Editing an antibody Fv against a DUF433 protein

The target was a bacterial DUF433 domain-containing protein: MNMNPIIKHISVNPNVCFGKPCIHGTRIWVSLILDFLANGTTIQEILEEYPQLSMEDIYAVFAYGAEMSRQRYVELPFEVVA

The starting Fv, numbered sequentially along each chain, was: VH: QVQLVQSGAEVKKPGSSVKVSCKASGGSISYQPVSWVRQAPGQGLEWMGWILSAYDMDNYAQKFQGRVIITADESSNTAYMELNSLKSEDTAVYYCAKAQNLGGNPFLPSLDLLFPIWGQGTMVTVSS VL: DIVLTQTPLSLPVSLGDQASISCRSSQSLLRSNGKNYLHWYLQKPGQSPKLLIYKASNRLSGVPDRFSGSGSGTDFTLKISRVEAEDLGVYFCSQADRSGTITFGAGTKLELK

Modelled complex:
Amino acid sequence: MNMNPIIKHISVNPNVCFGKPCIHGTRIWVSLILDFLANGTTIQEILEEYPQLSMEDIYAVFAYGAEMSRQRYVELPFEVVA
Amino acid sequence: QVQLVQSGAEVKKPGSSVKVSCKASGGSISYQPVSWVRQAPGQGLEWMGWILSAYDMDNYAQKFQGRVIITADESSNTAYMELNSLKSEDTAVYYCAKAQNLGGNPFLPSLDLLFPIWGQGTMVTVSS
Amino acid sequence: DIVLTQTPLSLPVSLGDQASISCRSSQSLLRSNGKNYLHWYLQKPGQSPKLLIYKASNRLSGVPDRFSGSGSGTDFTLKISRVEAEDLGVYFCSQADRSGTITFGAGTKLELK
Repeated sequence: MNMNPIIKHISVNPNVCFGKPCIHGTRIWVSLILDFLANGTTIQEILEEYPQLSMEDIYAVFAYGAEMSRQRYVELPFEVVA
Repeated sequence: QVQLVQSGAEVKKPGSSVKVSCKASGGSISYQPVSWVRQAPGQGLEWMGWILSAYDMDNYAQKFQGRVIITADESSNTAYMELNSLKSEDTAVYYCAKAQNLGGNPFLPSLDLLFPIWGQGTMVTVSS
Repeated sequence: DIVLTQTPLSLPVSLGDQASISCRSSQSLLRSNGKNYLHWYLQKPGQSPKLLIYKASNRLSGVPDRFSGSGSGTDFTLKISRVEAEDLGVYFCSQADRSGTITFGAGTKLELK
């Protein structure tokens, strides 16, 4: 059984992220991280600015982007915040 | 060349609310932060908050938390600042200011919170 | 919140003078990339603030080279080598912390004697 690392780090939460992929437990959209990287922001700079993020979260963002570029279906966990 | 044009001056009574608009031309307001900064007569600059609307992010100064609502309408390329429960000490010029990535792609976000682009200011007077 | 303390609050000058304005931060503004995240704005009478210097020492395009910024960590200086009439107004330093909270110094009024 394959445990997809994206599922551990990326989720959707309609109350926080309006159904957009976010880093689990945060309000930080996956697309923001990708756009920072596309604009030349380094991973180190991102992790320093957002100390709630880990290197594993960044790896999950890359894995998500790779899966989306393959036009593959990525099921994301629904996160419920109490 | 990005320009920010704000709505006109307003006179308000204490206890009421004001909503100031900030319309951009020559570039999108969505992918870089738009800040609201106020200046009481003869006083310095006071940051109120910013919005980064393409990513549903915002940040408010603690002093204004709960009284200010900063929003954006991407279809009209317009940011808004609403200040509730107005008091006489809220009499000020209200500026919007847009961030810009000075060293990179101007259509993508950066971590820089520096503001080369300012609106003309909106005077809000609160008096009985 | 990071406090920025500007000195002096008022700086009377004659045209042609050198002017020097200090900004001190309650915490270091030096990031791990070696850059200092301190910015300088000028507000001329009746106008909106204008960005002059970003990241301590970088002049915005169109800003005359008589303006220079320097400093690191907690201590920063804006210098004007030869003051001209168009340089009169209030100078503000500004920073954003890692939570995205922005603060300004109280301002330094550059005015004629």

All structures and binding effects described here were computed, and only experiments could confirm them.

Round 1 combined light-chain N36S, L38V and L60F, and predicted binding was flat. None of these positions held a steady contact with the target before or after, which probably explained the indifference. The starting design remained the reference, the best design so far and the basis for the next edit.

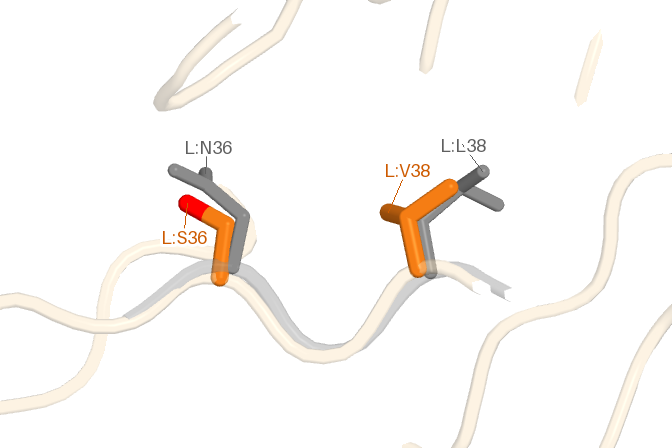
Light-chain N36S and L38V, with old side chains gray and new ones orange; target residues, blue in close-ups, are too distant to appear. Dashes in these pictures mark polar contacts in a single prediction; the text follows the consensus of the predictions, so the two can differ.

Round 2 tried heavy-chain D56Y in CDR-H2, and the variant was expected to bind about as tightly as the reference. Like aspartate, tyrosine lay against target F18 and W29 and made a backbone hydrogen bond to target R27. The salt bridge to R27 disappeared, as did contact between heavy-chain M57 and target L32, apparently at little net cost. The edit was not kept.

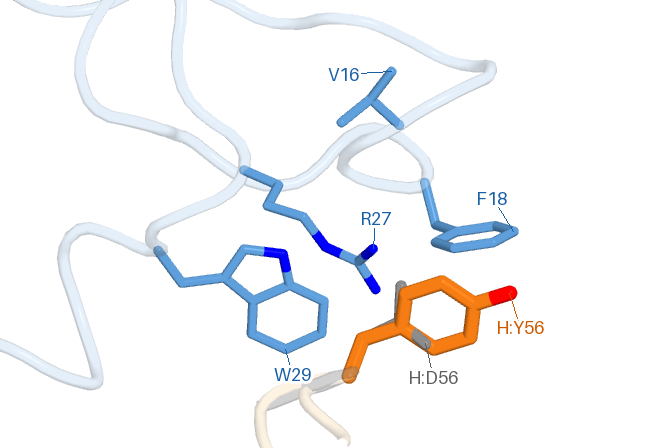
Heavy-chain D56Y beside target F18, R27 and W29.

In round 3, the heavy-chain A54L variant was predicted to bind less tightly than the reference. Both side chains only grazed target W29, so the local contacts offered no explanation. Elsewhere, heavy-chain L108 lost its backbone hydrogen bond to target N39, suggesting that added bulk in CDR-H2 might have shifted the fit. Alanine stayed.

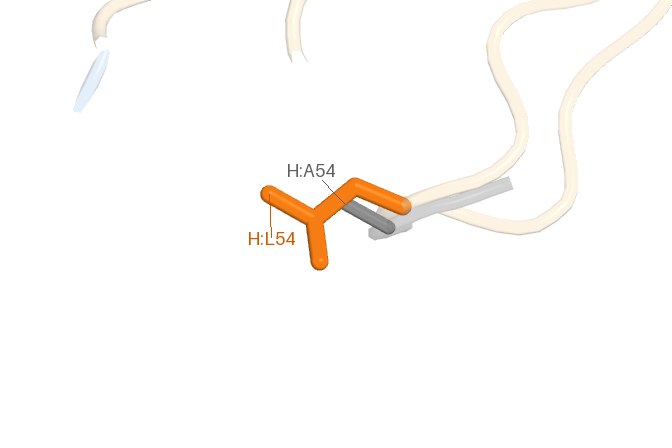
Heavy-chain A54L, with no target residue near enough to draw.

Round 4 introduced light-chain G100K in CDR-L3, which helped predicted binding. Glycine had made no lasting contact. Lysine reached target E49 and Y50, resting against both and forming a salt bridge with E49 and a hydrogen bond to its backbone. A long, positive side chain seemed well suited to this acidic patch, and the variant became the reference.

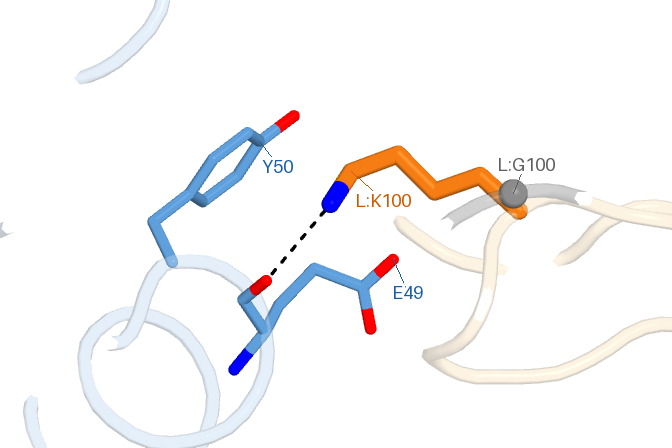
Light-chain G100K beside target E49 and Y50.

Round 5 evaluated heavy-chain P109V in CDR-H3, which hurt modelled binding. Valine preserved proline's contacts with target L32, D35 and F36 and its backbone hydrogen bond to target N39, but neighbouring heavy-chain L108 lost its own backbone bond to N39. Proline's ring restricts the backbone and may have held the loop in a useful shape, so it was retained.

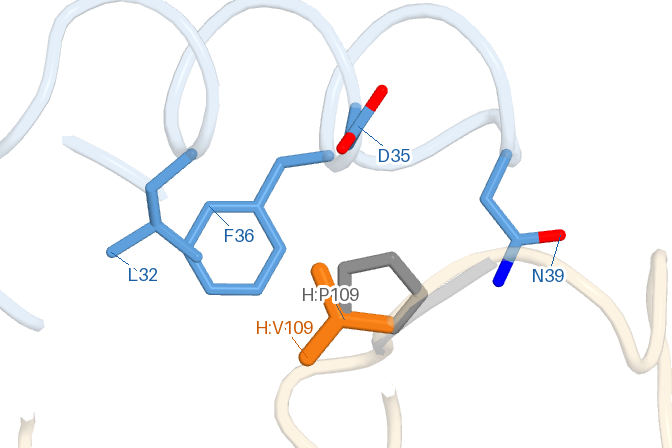
Heavy-chain P109V among target L32, D35, F36 and N39.

With heavy-chain L108S in place for round 6, the binder was predicted to fall far short of the reference. Leucine had covered target D35, A38 and N39, whereas serine touched only N39 and lost the backbone hydrogen bond to it. New contacts by heavy-chain D56 and L111 did not compensate. A small polar residue probably supported this stretch of CDR-H3 poorly, and the edit was dropped.

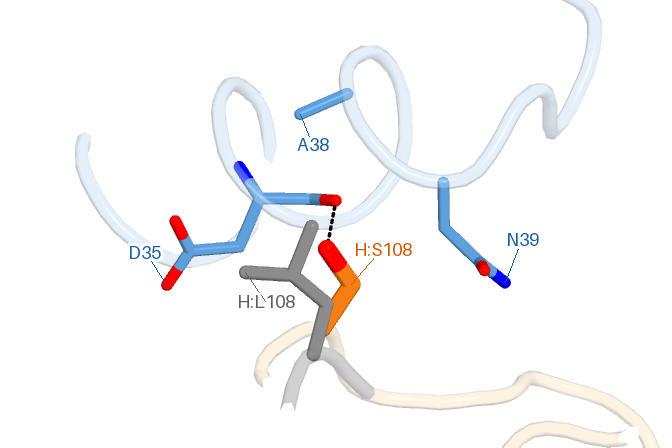
Heavy-chain L108S beside target D35, A38 and N39.

Round 7 returned to heavy-chain D56Y, now with light-chain K100 present, and the computed call was essentially no change in binding. Tyrosine again lay against target F18 and W29, exchanging the salt bridge with target R27 for a backbone hydrogen bond. The negative charge appeared dispensable, and the reference stood.

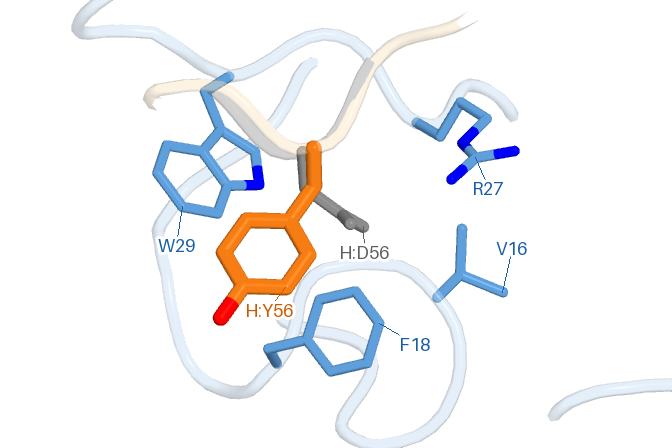
Heavy-chain D56Y with target V16, F18, R27 and W29.

Round 8 made heavy-chain Y55L, a variant expected to bind far more weakly than the reference. Tyrosine had rested on target L32 and D35 and hydrogen-bonded to D35. The variant could not be placed reliably on the target, so its contacts were unknown. Leucine lacks both the aromatic ring and the hydroxyl, and either loss could have mattered at this CDR-H2 position. Tyrosine stayed.

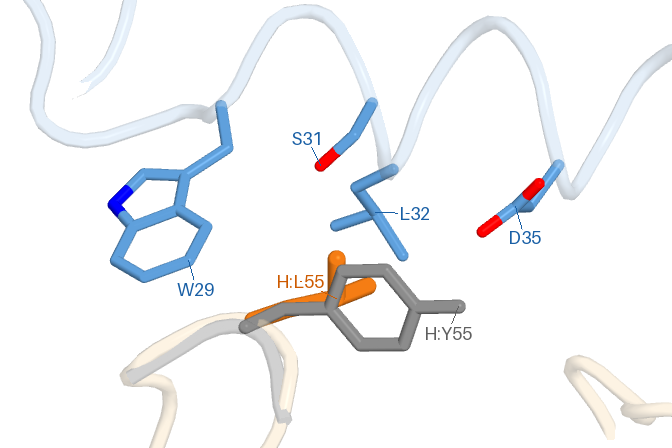
Heavy-chain Y55L, laid onto the earlier design's pose, with target W29, S31, L32 and D35.

In round 9, the heavy-chain L111I variant was predicted to bind more tightly than the reference. This CDR-H3 residue still met target F36, T41 and E49, but traded target E45 for I46 and Y50. Isoleucine branches closer to the backbone than leucine, a shape that perhaps fitted the hydrophobic side chains here better.

The surroundings also adjusted. Light-chain R31 came against target E48 and light-chain R98 formed a salt bridge with it, while light-chain N33 lost its hydrogen bond to target E45 and heavy-chain D112 approached the like-charged target E49. The variant became the reference.

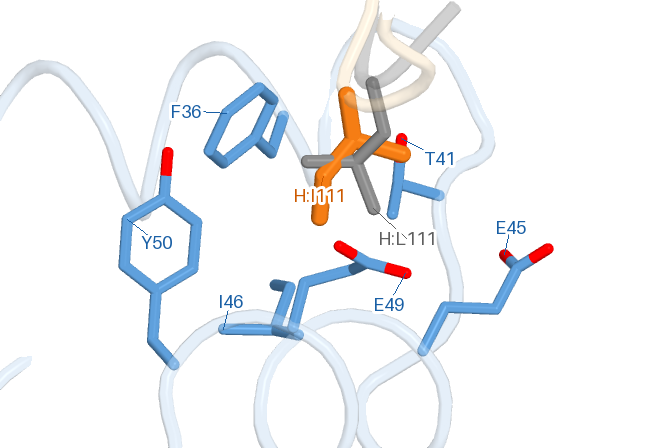
Heavy-chain L111I among target F36, T41, E45, I46, E49 and Y50.

Round 10 tried heavy-chain I111F, which greatly hindered predicted binding. Phenylalanine touched everything isoleucine had, plus target E45, but light-chain R31 and R98 lost their packing against target E48 and P51, respectively. The larger ring may have crowded the site and displaced its neighbours: touching more residues need not mean fitting better. Isoleucine was kept.

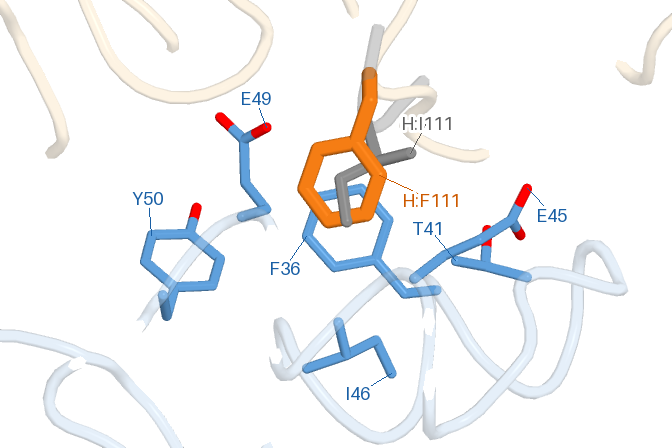
Heavy-chain I111F among target F36, T41, E45, I46, E49 and Y50.

Round 11 evaluated heavy-chain A54H, Y55L and N101L together, which badly hurt modelled binding. In the reference, the alanine had brushed target W29, the tyrosine had engaged target S31, L32 and D35, and the asparagine, in CDR-H3, had touched target N39. No dependable arrangement emerged for the variant, which was discarded. Given round 8, Y55L could have sufficed for the decline, leaving the other edits' effects unresolved.

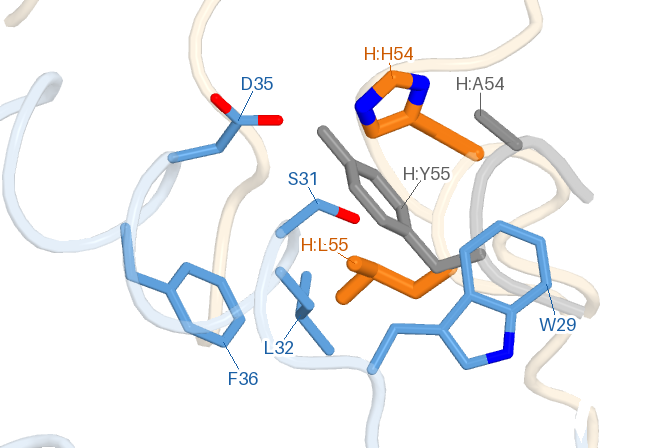
Heavy-chain Y55L and A54H, laid onto the earlier design's pose, near target W29, S31, L32 and D35.

With heavy-chain D56G and L108P and light-chain Y37H in place for round 12, the binder was predicted to outbind the reference. Glycine gave up contact with target F18 and the salt bridge to target R27, and only skimmed target W29. Proline just brushed target D35 and N39, where leucine had packed, and histidine in CDR-L1 grazed target E49 as tyrosine had.

Nearby, heavy-chain F107 gained a backbone hydrogen bond to target N39, and heavy-chain N105 settled against N39 with altered hydrogen bonding. Heavy-chain D112 no longer sat close to target E49. A reshaped CDR-H3 and reduced repulsion might have outweighed the lost contacts, but no single edit could be credited. All three passed into the new reference.

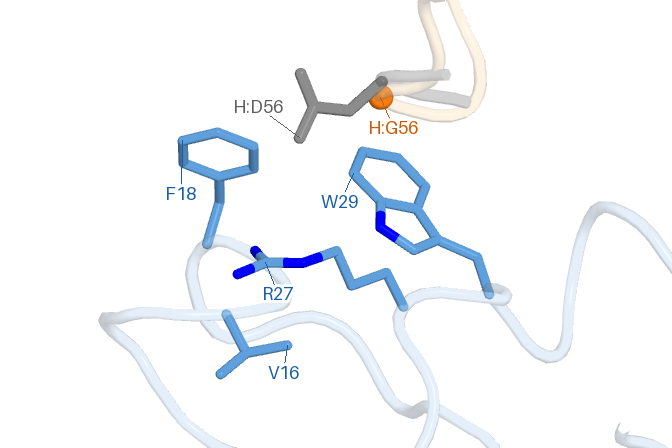
Heavy-chain D56G with target V16, F18, R27 and W29.

Round 13 made heavy-chain I111V, and the computed verdict was that binding went sharply down. Valine, one carbon smaller, still touched target F36, T41 and E49 but no longer reached target I46 and Y50. Alongside the leucine and phenylalanine results, this suggested a site that demanded both reach and a particular shape. Isoleucine stayed.

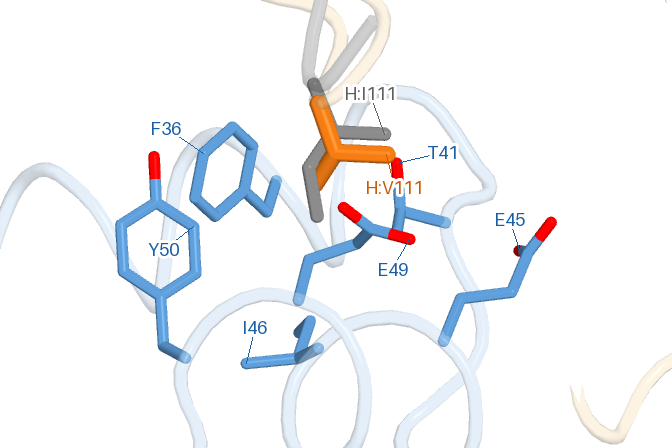
Heavy-chain I111V among target F36, T41, I46, E49 and Y50.

Round 14 tried heavy-chain G56S, and binding was expected to be about as tight as the reference's. Where glycine had merely grazed target W29, serine lay against both it and target F18. Restoring these contacts brought no evident benefit, implying that this patch contributed little. Glycine remained.

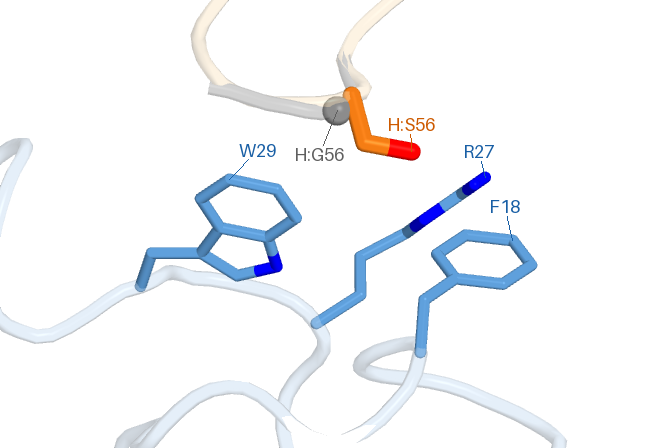
Heavy-chain G56S beside target F18, R27 and W29.

In round 15, a variant carrying heavy-chain P106G and F107Y and light-chain R98N was predicted to bind about as well as the reference. Heavy-chain position 106 had no steady contact either way. At 107, tyrosine left target A38 and N39 to touch and hydrogen-bond with target D35. In CDR-L3, asparagine kept arginine's contact with target P51 but lost the salt bridge and hydrogen bond to target E48. Gains and losses may have cancelled, and none of the edits was carried forward.

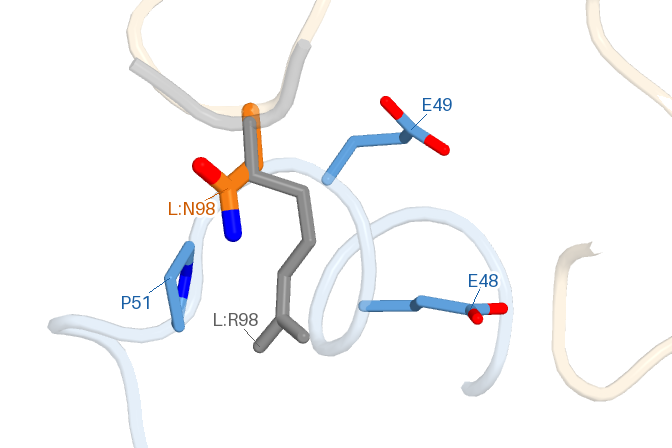
Light-chain R98N beside target E48, E49 and P51.

Round 16 introduced light-chain R31D in CDR-L1, which strongly hindered predicted binding. Arginine had lain against target E48 and E49 and formed a salt bridge with E49. Aspartate lost that bridge and put a negative charge near both glutamates, probably turning attraction into repulsion. The edit was dropped.

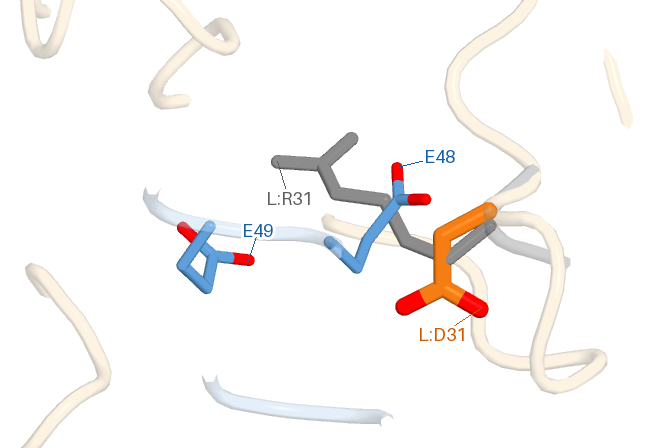
Light-chain R31D beside target E48 and E49.

The best design overall came from round 12 and carried heavy-chain D56G, L108P and L111I with light-chain Y37H and G100K. It was predicted to bind far better than the start, with moderate confidence in the modelled interface.

Its sequence was: VH: QVQLVQSGAEVKKPGSSVKVSCKASGGSISYQPVSWVRQAPGQGLEWMGWILSAYGMDNYAQKFQGRVIITADESSNTAYMELNSLKSEDTAVYYCAKAQNLGGNPFPPSIDLLFPIWGQGTMVTVSS VL: DIVLTQTPLSLPVSLGDQASISCRSSQSLLRSNGKNHLHWYLQKPGQSPKLLIYKASNRLSGVPDRFSGSGSGTDFTLKISRVEAEDLGVYFCSQADRSKTITFGAGTKLELK

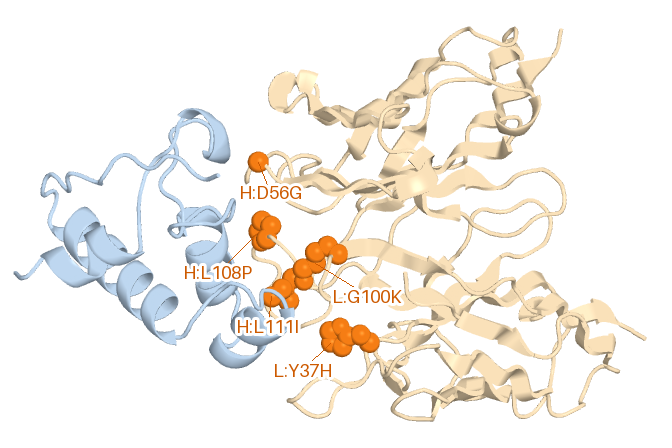
The final complex, with the target pale blue, the binder pale orange and side chains that differ from the start as orange spheres.

Against this target, the predictions favoured a close heavy-chain fit beside positive light-chain charge. On the heavy chain, that meant tyrosine at 55 against target S31, L32 and D35, proline at 109 against target D35 and F36, and CDR-H3 hydrogen bonds around target N39. Heavy-chain 111 did best as isoleucine, reaching target I46 and Y50 without an aromatic ring's bulk. On the light chain, R31 and K100 suited the acidic patch at target E48 and E49, where light-chain R98 also sat, although it was never edited alone.

The predictions argued against an acid at light-chain 31 and, on the heavy chain, against leucine at 54 or 55, serine at 108, valine at 109, and valine or phenylalanine at 111. Heavy-chain 56 tolerated very different side chains and appeared to leave the most freedom at the interface.